A glutamate on one of the target's helices, with a leucine, an alanine and a glycine just beyond it, marks the site where this nanobody sits. The target is an ArsR-family DNA-binding transcriptional regulator from Actinomadura, possibly a single domain of it. All structures and binding outcomes here are computed predictions, not measurements.

Target sequence: MPDQATSSSLPEPELRCGAVVEPPSEKLREFLRGLASEQRQQMLELFAGGVELTVGTVAERLGVGQSNASQQLAVLRRGGLLTSRKDGKQVRYRVDTRSVERSLTELQAYLRTCCPPQDDNAADA

Starting nanobody: EVQLVESGGGLVQAGGSLGLSCSASGLTVRSSVMGWYRQAPGKQREFVARILRSGITDYADTVKGRFTISRDNAKNTVYLQMNSLKPEDTAVYYCSSDSLLGKSYWGQGTLVTVSS

In silico complex, binder last:
């Protein structure tokens, strides 16, 4: 049965099989927003290997302004991809492994509810 | 199995140059974040250089302008060209494959000794 999926720009509350699909949590939405930018994806790669970096180091290595780097790092922190700690007058960022794992678990659960993988999924869910 | 094998270490005079190689198997260098770290006796391992999947390179402040990381995707090999060497660069150098969430893979290391 063709679903009337109209997710081009805004959510269309078109239900399928009579089920109400729960929207992603605010935490999950912020996680996805954090990942959705090429610049932030490149920025995340700087943290591979468990390194801690300051805003200034990130800005220098990506060739961007410090204000831009600070804004992008804040988006990644709000999304739970990075965490930070104060080190004197500087803030140091690193990957927040546990938060990322929780968001991946929630994303999987959301997708299994919204787009179940089997033909005999419950239509009343 | 992932294997990273470093070569090219040795004894070199201060001010000299030395090139290290890291041959990889069990992973594809082109699609990996590859790096070099070093550890002097009695000290913690420290970051030296890395090359991102995009080709963007990243260096520790202590080696900028002197060291260059590169890769040869056809040979599945990562290089570290070290110029203007100082005694402080004396260390065992390790090749790595780093990830955001998984474990890093490490080579056995190659010793670089810089004499004054």
């Amino acid at each position: 049965m063709p679903d009337q999926a109209t997710s081009s720009s805004l959510p269309e509350p078109e239900l399928r099989c009579g089920a109400v699909v729960e929207p992603p949590s605010e935490k999950l939405r912020e996680f996805l927003r954090g990942l959705a930018s090429e610049q932030r994806q490149q920025m995340l790669e700087l943290f591979a290997g468990g390194v801690e970096l300051t805003v200034g180091t990130v800005a220098e290595r990506l060739g961007v302004g410090q204000s831009n780097a600070s804004q992008q790092l804040a988006v990644l922190r709000r999304g739970g991809l990075l965490t930070s700690r104060k080190d004197g007058k500087q803030v140091r960022y690193r990957v927040d492994t546990r938060s990322v794992e929780r968001s991946l678990t929630e994303l999987q659960a959301y997708l299994r509810t919204c787009c179940p993988p089997q033909d005999d999924n419950a239509a009343d869910a | 199995e992932v294997q990273l094998v470093e070569s090219g270490g040795g004894l070199v005079q201060a001010g000299g140059s030395l090139g290290l190689s890291c041959s990889a198997s069990g992973l594809t260098v082109r699609s990996s974040v590859m790096g070099w770290y070093r550890q002097a006796p009695g000290k913690q391992r420290e970051f030296v250089a890395r090359i991102l999947r995009s080709g963007i390179t990243d260096y520790a402040d202590t080696v900028k302008g002197r060291f260059t990381i590169s890769r040869d995707n056809a040979k599945n090999t990562v290089y570290l060209q070290m110029n203007s060497l100082k005694p402080e660069d004396t260390a065992v150098y390790y090749c790595s494959s780093d990830s955001l969430l998984g474990k890093s893979y490490w080579g056995q290391g190659t010793l670089v000794t810089v004499s004054s």

Numbering is sequential along each chain, not by an antibody scheme. Initially, CDR2 lies against the target's Glu45, Leu46 and Arg61, while CDR3 covers Ala48, Gly49 and a largely nonpolar patch beside them. Every substitution is in the nanobody, and each variant is compared with the baseline, the best design so far.

Leu100Asp replaces a CDR3 leucine that rests on the target's Leu44, Phe47 and Ala48. When it is modeled, the complex is severely destabilized. No reliable pose emerges, probably because a carboxylate gives up its water here and finds nothing to pair with.

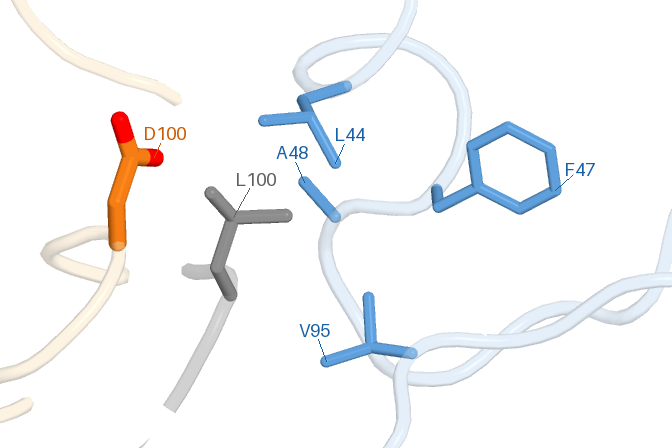
Leu100Asp beside the target's Leu44, Phe47, Ala48 and Val95, with the old side chain gray, the new one orange and target residues blue. In every panel, a dashed line is a polar contact in that particular model; the description keeps to bonds found in a majority of the models.

Leu52Arg changes a CDR2 residue lying against the target's Glu45. It sharply lowers predicted affinity, and the nanobody cannot be placed with confidence. A salt bridge might seem available, but the position appears to need nonpolar packing more than a complementary charge.

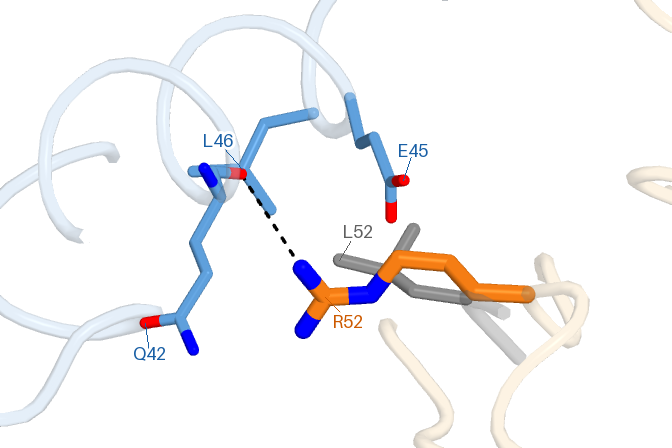
Leu52Arg with the target's Gln42, Glu45 and Leu46.

Leu101Arg alters the CDR3 contact with the target's Thr97 and Val100. This variant is predicted to be a far weaker binder. Again there is no convincing pose, suggesting that this helical surface accommodates a long, charged side chain poorly.

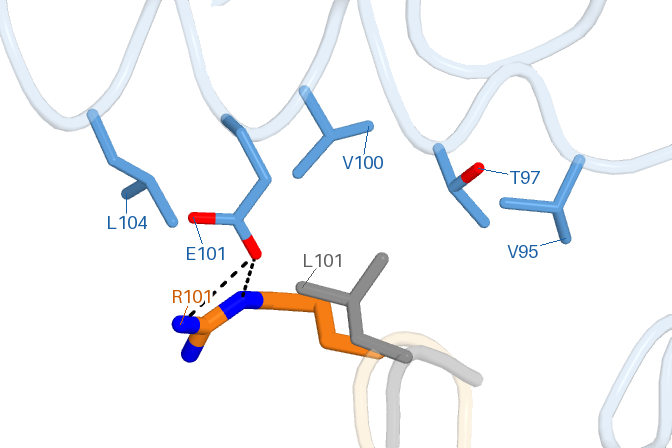
Leu101Arg with the target's Val95, Thr97, Val100, Glu101 and Leu104.

Tyr59Leu swaps a CDR2 residue whose backbone hydrogen-bonds to the target's Arg61. Against the baseline, predicted binding is about equivalent. The leucine makes no persistent target contact, so neither the ring nor that bond seems essential. The baseline stays.

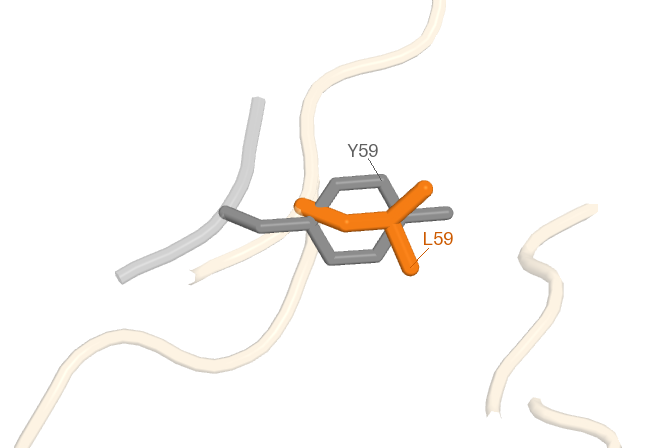
Tyr59Leu, with no target residue close enough to be drawn.

Ser54Gly removes a CDR2 side chain that only grazes the target's Gln42 and Glu45. Relative to the baseline, it is expected to bind about the same, and it is not kept. Glycine just brushes Glu45, and there was probably little to lose.

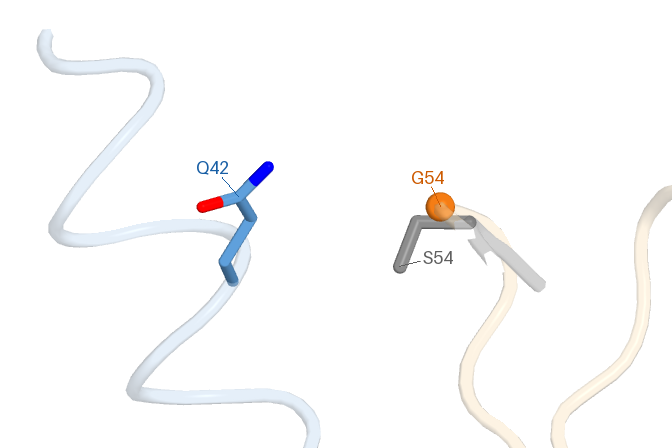
Ser54Gly with the target's Gln42.

Asp98Gln and Leu100Val come together in CDR3, where the aspartate lies on the target's Ala48 and Gly49 and the leucine on Leu44, Phe47 and Ala48. Incorporating both is predicted to leave affinity essentially unaltered, so the baseline stands. Gln98 keeps the aspartate's contacts, while Val100 of the nanobody settles on the target's Leu44 and Val95. The nanobody's Arg50 also comes near the like-charged target Arg61. In this pairing at least, a smaller hydrophobe seems acceptable where aspartate was not.

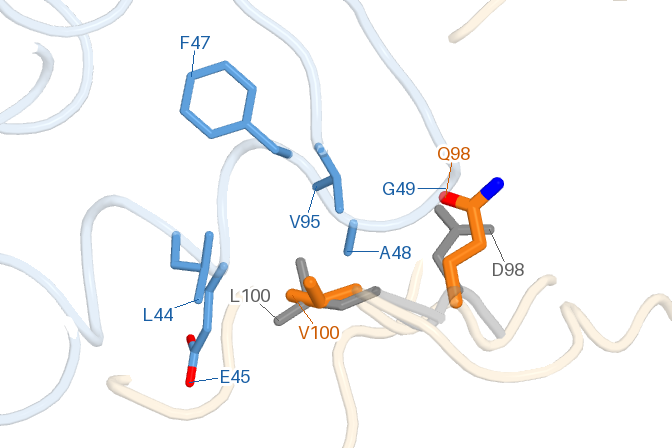
Leu100Val and Asp98Gln with the target's Leu44, Glu45, Phe47, Ala48, Gly49 and Val95.

Leu52Tyr and Asp98Leu change the residues over the target's Glu45 and its Ala48–Gly49 loop, respectively. With both modeled, the complex is about as stable as before, and neither is retained. Tyr52 lies against Glu45 and Leu46 and hydrogen-bonds to the Leu46 backbone, while Leu98 covers the same loop. The extra bond brings no evident gain, though offsetting effects cannot be excluded.

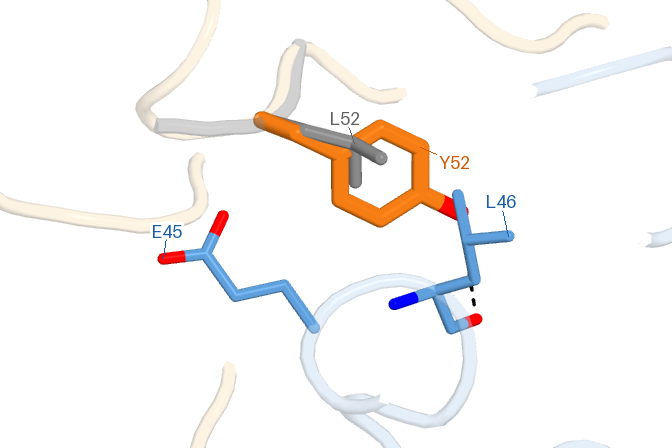
Leu52Tyr with the target's Glu45 and Leu46, the old binder superposed on the new pose.

Asp58Val is paired with Leu101Ile. The CDR2 aspartate touches the target's Leu46 and forms a salt bridge with Arg61, and the leucine sits on Thr97 and Val100. Together the substitutions raise predicted affinity, and this becomes the baseline. Both new residues touch the same partners, although the salt bridge is gone. The nanobody's Phe47 now meets the target's Arg61, and its Leu52 and Ile56 reach Gln42. Broader nonpolar packing may outweigh the lost ion pair, but neither substitution can be credited alone.

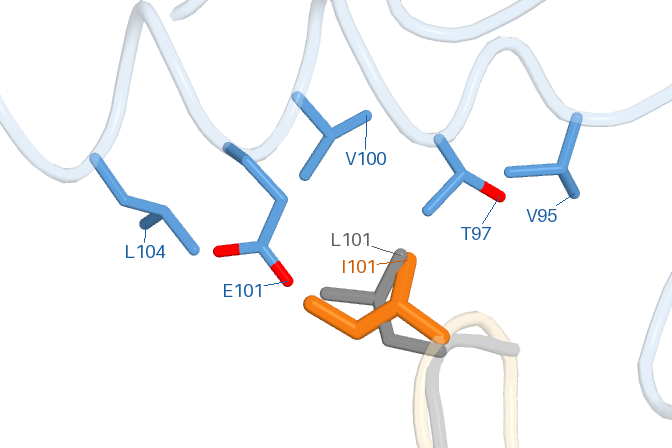
Leu101Ile with the target's Val95, Thr97, Val100, Glu101 and Leu104.

Ile101Pro replaces the new isoleucine on the target's Thr97 and Val100. The variant is predicted to be a weaker binder, so isoleucine stays. Proline keeps those contacts and adds Glu101, and the nanobody's Val33 gains the target's Ala48, but its Arg50 loses a hydrogen bond to the Glu45 backbone. Proline's constrained backbone may shift CDR3 enough to disturb the neighboring interface.

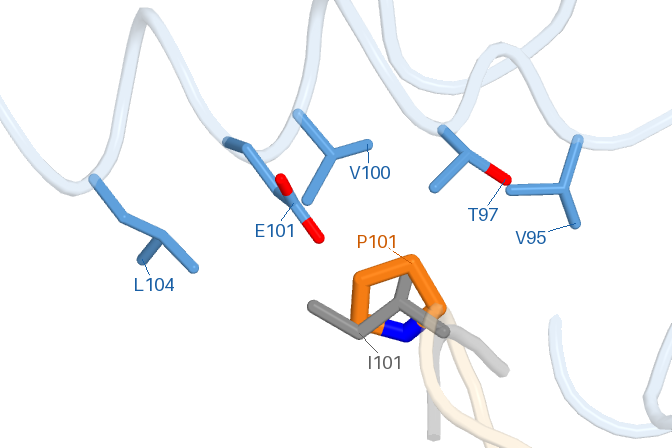
Ile101Pro with the target's Val95, Thr97, Val100, Glu101 and Leu104.

Val58Tyr enlarges the side chain on the target's Leu46 and Arg61. Compared with the baseline, predicted binding is stronger, and the tyrosine is carried forward. It touches the same partners, plausibly giving the leucine and the arginine's long side chain a broader face to lie against. The nanobody's Val33 gains Ala48, while its Phe47 leaves Arg61, its Leu52 leaves Gln42 and its Arg50 loses the bond to the Glu45 backbone. That bond is evidently dispensable here, so its loss may not explain the proline result.

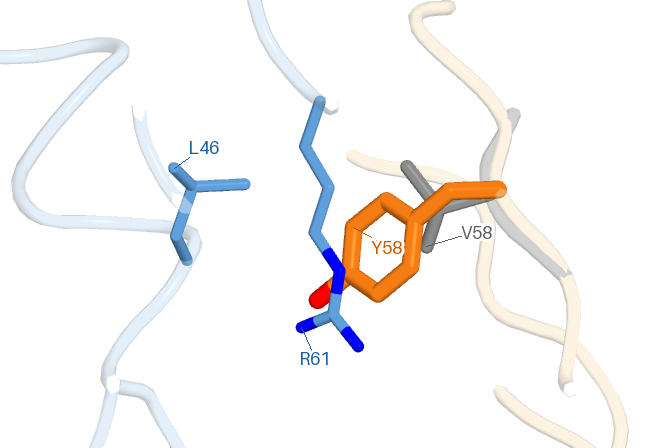
Val58Tyr with the target's Leu46 and Arg61, the old binder superposed on the new pose.

Leu52Val shortens the residue against the target's Glu45. Relative to the baseline, it is expected to bind far worse. Valine still touches Glu45, but the nanobody's Arg50 loses its hydrogen bond to the Leu46 backbone. Given the leucine, tyrosine and arginine results, the position probably needs an uncharged side chain with more reach than valine.

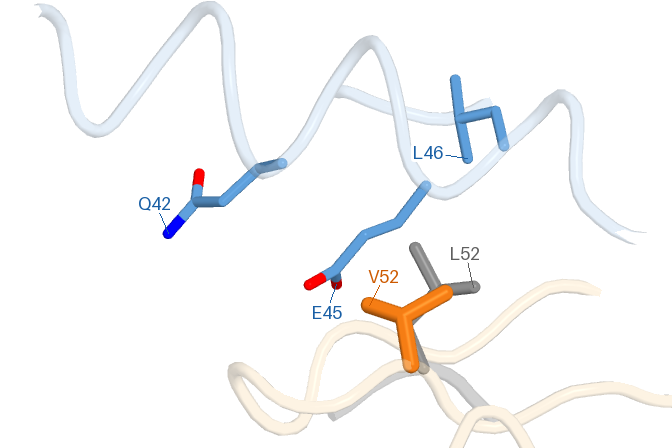
Leu52Val with the target's Gln42, Glu45 and Leu46.

Arg53Ser changes a CDR2 residue that lies against the target's Glu45 and hydrogen-bonds to it through the backbone. Its original salt bridge to that glutamate is absent in this baseline. Incorporating serine is predicted to boost affinity, and the variant becomes the baseline. The backbone bond survives, the serine side chain adds its own bond to Glu45, and the nanobody's Arg50 now rests on Ala48. A short hydroxyl may hold the glutamate at less cost than a flexible arginine.

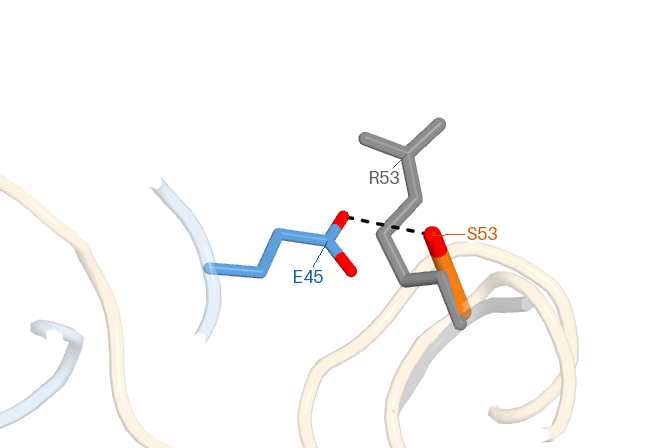
Arg53Ser with the target's Glu45.

Val33Leu lengthens a CDR1 residue touching the target's Glu45 and Ala48. When it is modeled, the complex is destabilized, so valine stays. Leucine keeps both contacts, but the nanobody's Arg50 loses its hydrogen bonds to the Leu46 and Ala48 backbone and its packing on Ala48. The extra bulk probably crowds that arginine out of place.

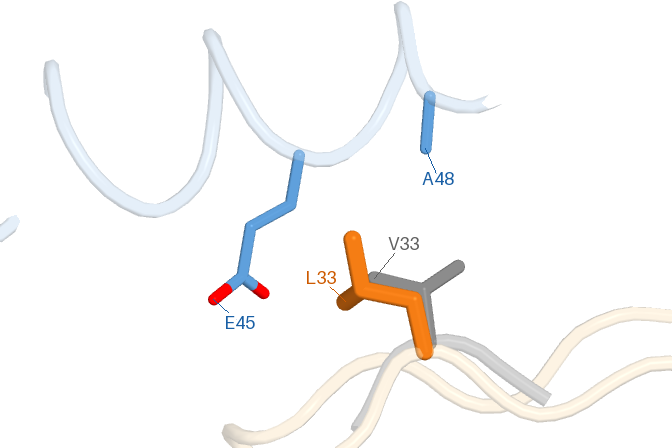
Val33Leu with the target's Glu45 and Ala48.

Ile56Gln replaces a CDR2 residue that lightly brushes the target's Gln42, Arg61 and Leu62. It lowers predicted affinity and is dropped. Glutamine does hydrogen-bond to the Arg61 backbone, so the contacts offer no clear explanation. Perhaps that bond fails to repay the cost of desolvating the amide.

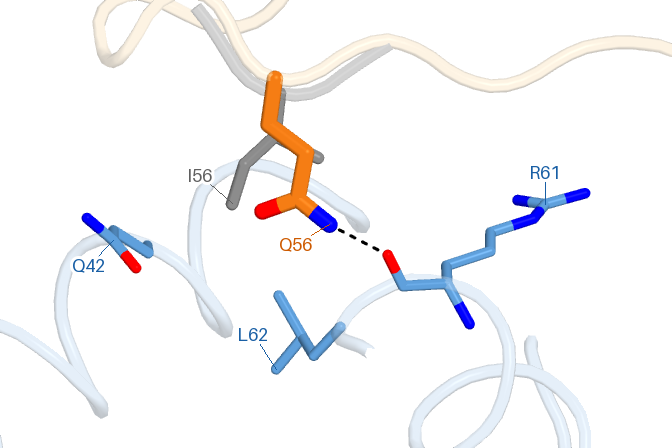
Ile56Gln with the target's Gln42, Arg61 and Leu62.

Ser99Ala removes the hydroxyl from a CDR3 residue whose backbone hydrogen-bonds to that of the target's Gly49. The variant is predicted to be about as effective a binder, and serine stays. The bond persists, as is reasonable for one made entirely by main-chain atoms.

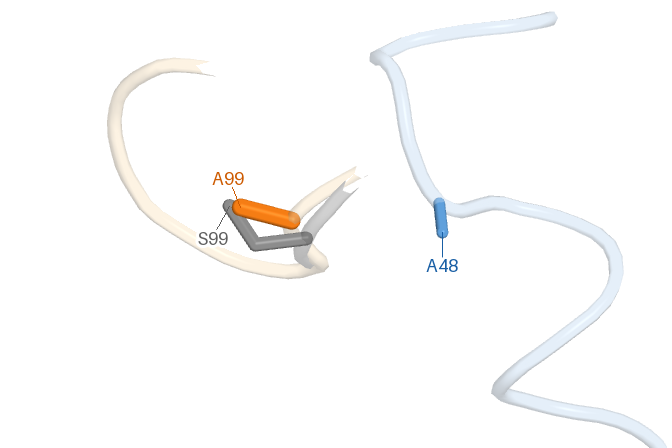
Ser99Ala with the target's Ala48.

Ser54Gly returns in the current baseline, where the serine now rests on the target's Gln42. Against that baseline, predicted binding is about equivalent, and the substitution is not kept. Glycine merely skims Glu45, suggesting that the Gln42 contact contributes little.

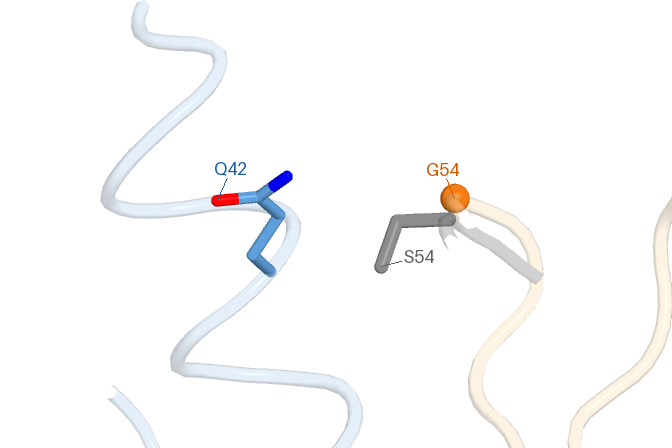
Ser54Gly in the later baseline, with the target's Gln42.

Asp98Gln, this time alone, changes the residue over the target's Ala48 and Gly49. It is expected to bind about the same as the baseline, which stays. Glutamine keeps both contacts, and the nanobody's Leu100 regains the target's Phe47. With aspartate, glutamine and, in a pair, leucine all tolerated, charge seems unimportant here.

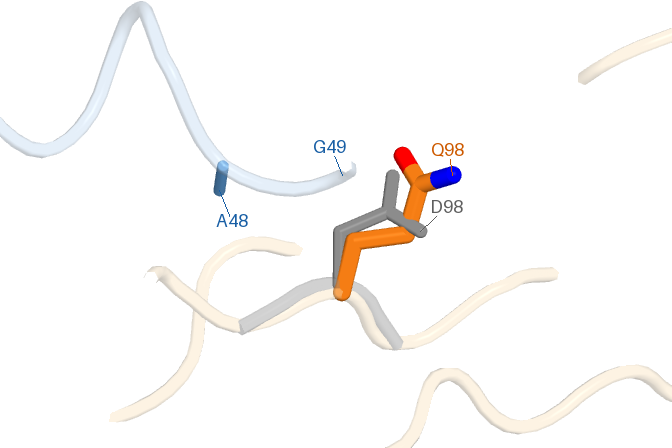
Asp98Gln with the target's Ala48 and Gly49.

The best design overall carries Arg53Ser, Asp58Tyr and Leu101Ile. It is predicted to bind far better than the starting nanobody, with a confidently modeled interface.

Final nanobody: EVQLVESGGGLVQAGGSLGLSCSASGLTVRSSVMGWYRQAPGKQREFVARILSSGITYYADTVKGRFTISRDNAKNTVYLQMNSLKPEDTAVYYCSSDSLIGKSYWGQGTLVTVSS

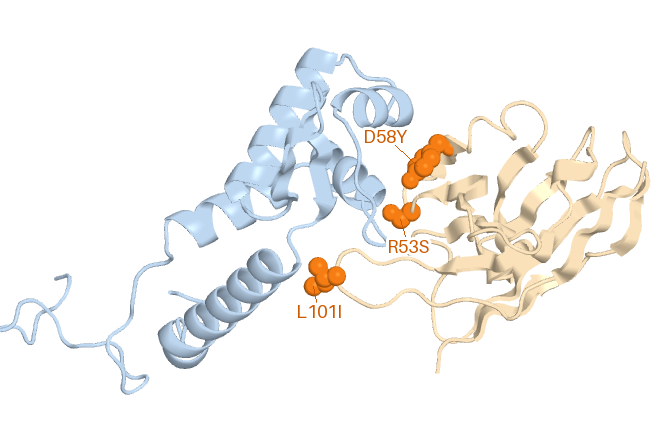
The final complex, with the target pale blue, the nanobody pale orange and side chains that differ from the start as orange spheres.

The predictions favor a binder that covers this target's nonpolar surfaces and hydrogen-bonds to its exposed backbone. In CDR3, that means aliphatic residues at nanobody position 100, on the target's Leu44 and Ala48, and at 101, on Thr97 and Val100. In CDR2, they favor tyrosine at 58 over Leu46 and Arg61, isoleucine over glutamine at 56, a sizeable uncharged residue such as leucine at 52, and serine at 53 to engage Glu45.

The nanobody's Arg50 was never substituted, but losing its bond to the Leu46 backbone accompanies weaker predicted binding in two variants, so it seems worth preserving. The final model also retains the backbone bond from position 99 to the target's Gly49 and a salt bridge from framework Lys64 to the target's Glu60. Nanobody positions 54, 59, 98 and 99 tolerate the substitutions tried. The predictions argue against aspartate at 100, arginine at 52 or 101, proline at 101, valine at 52 and extra bulk at 33.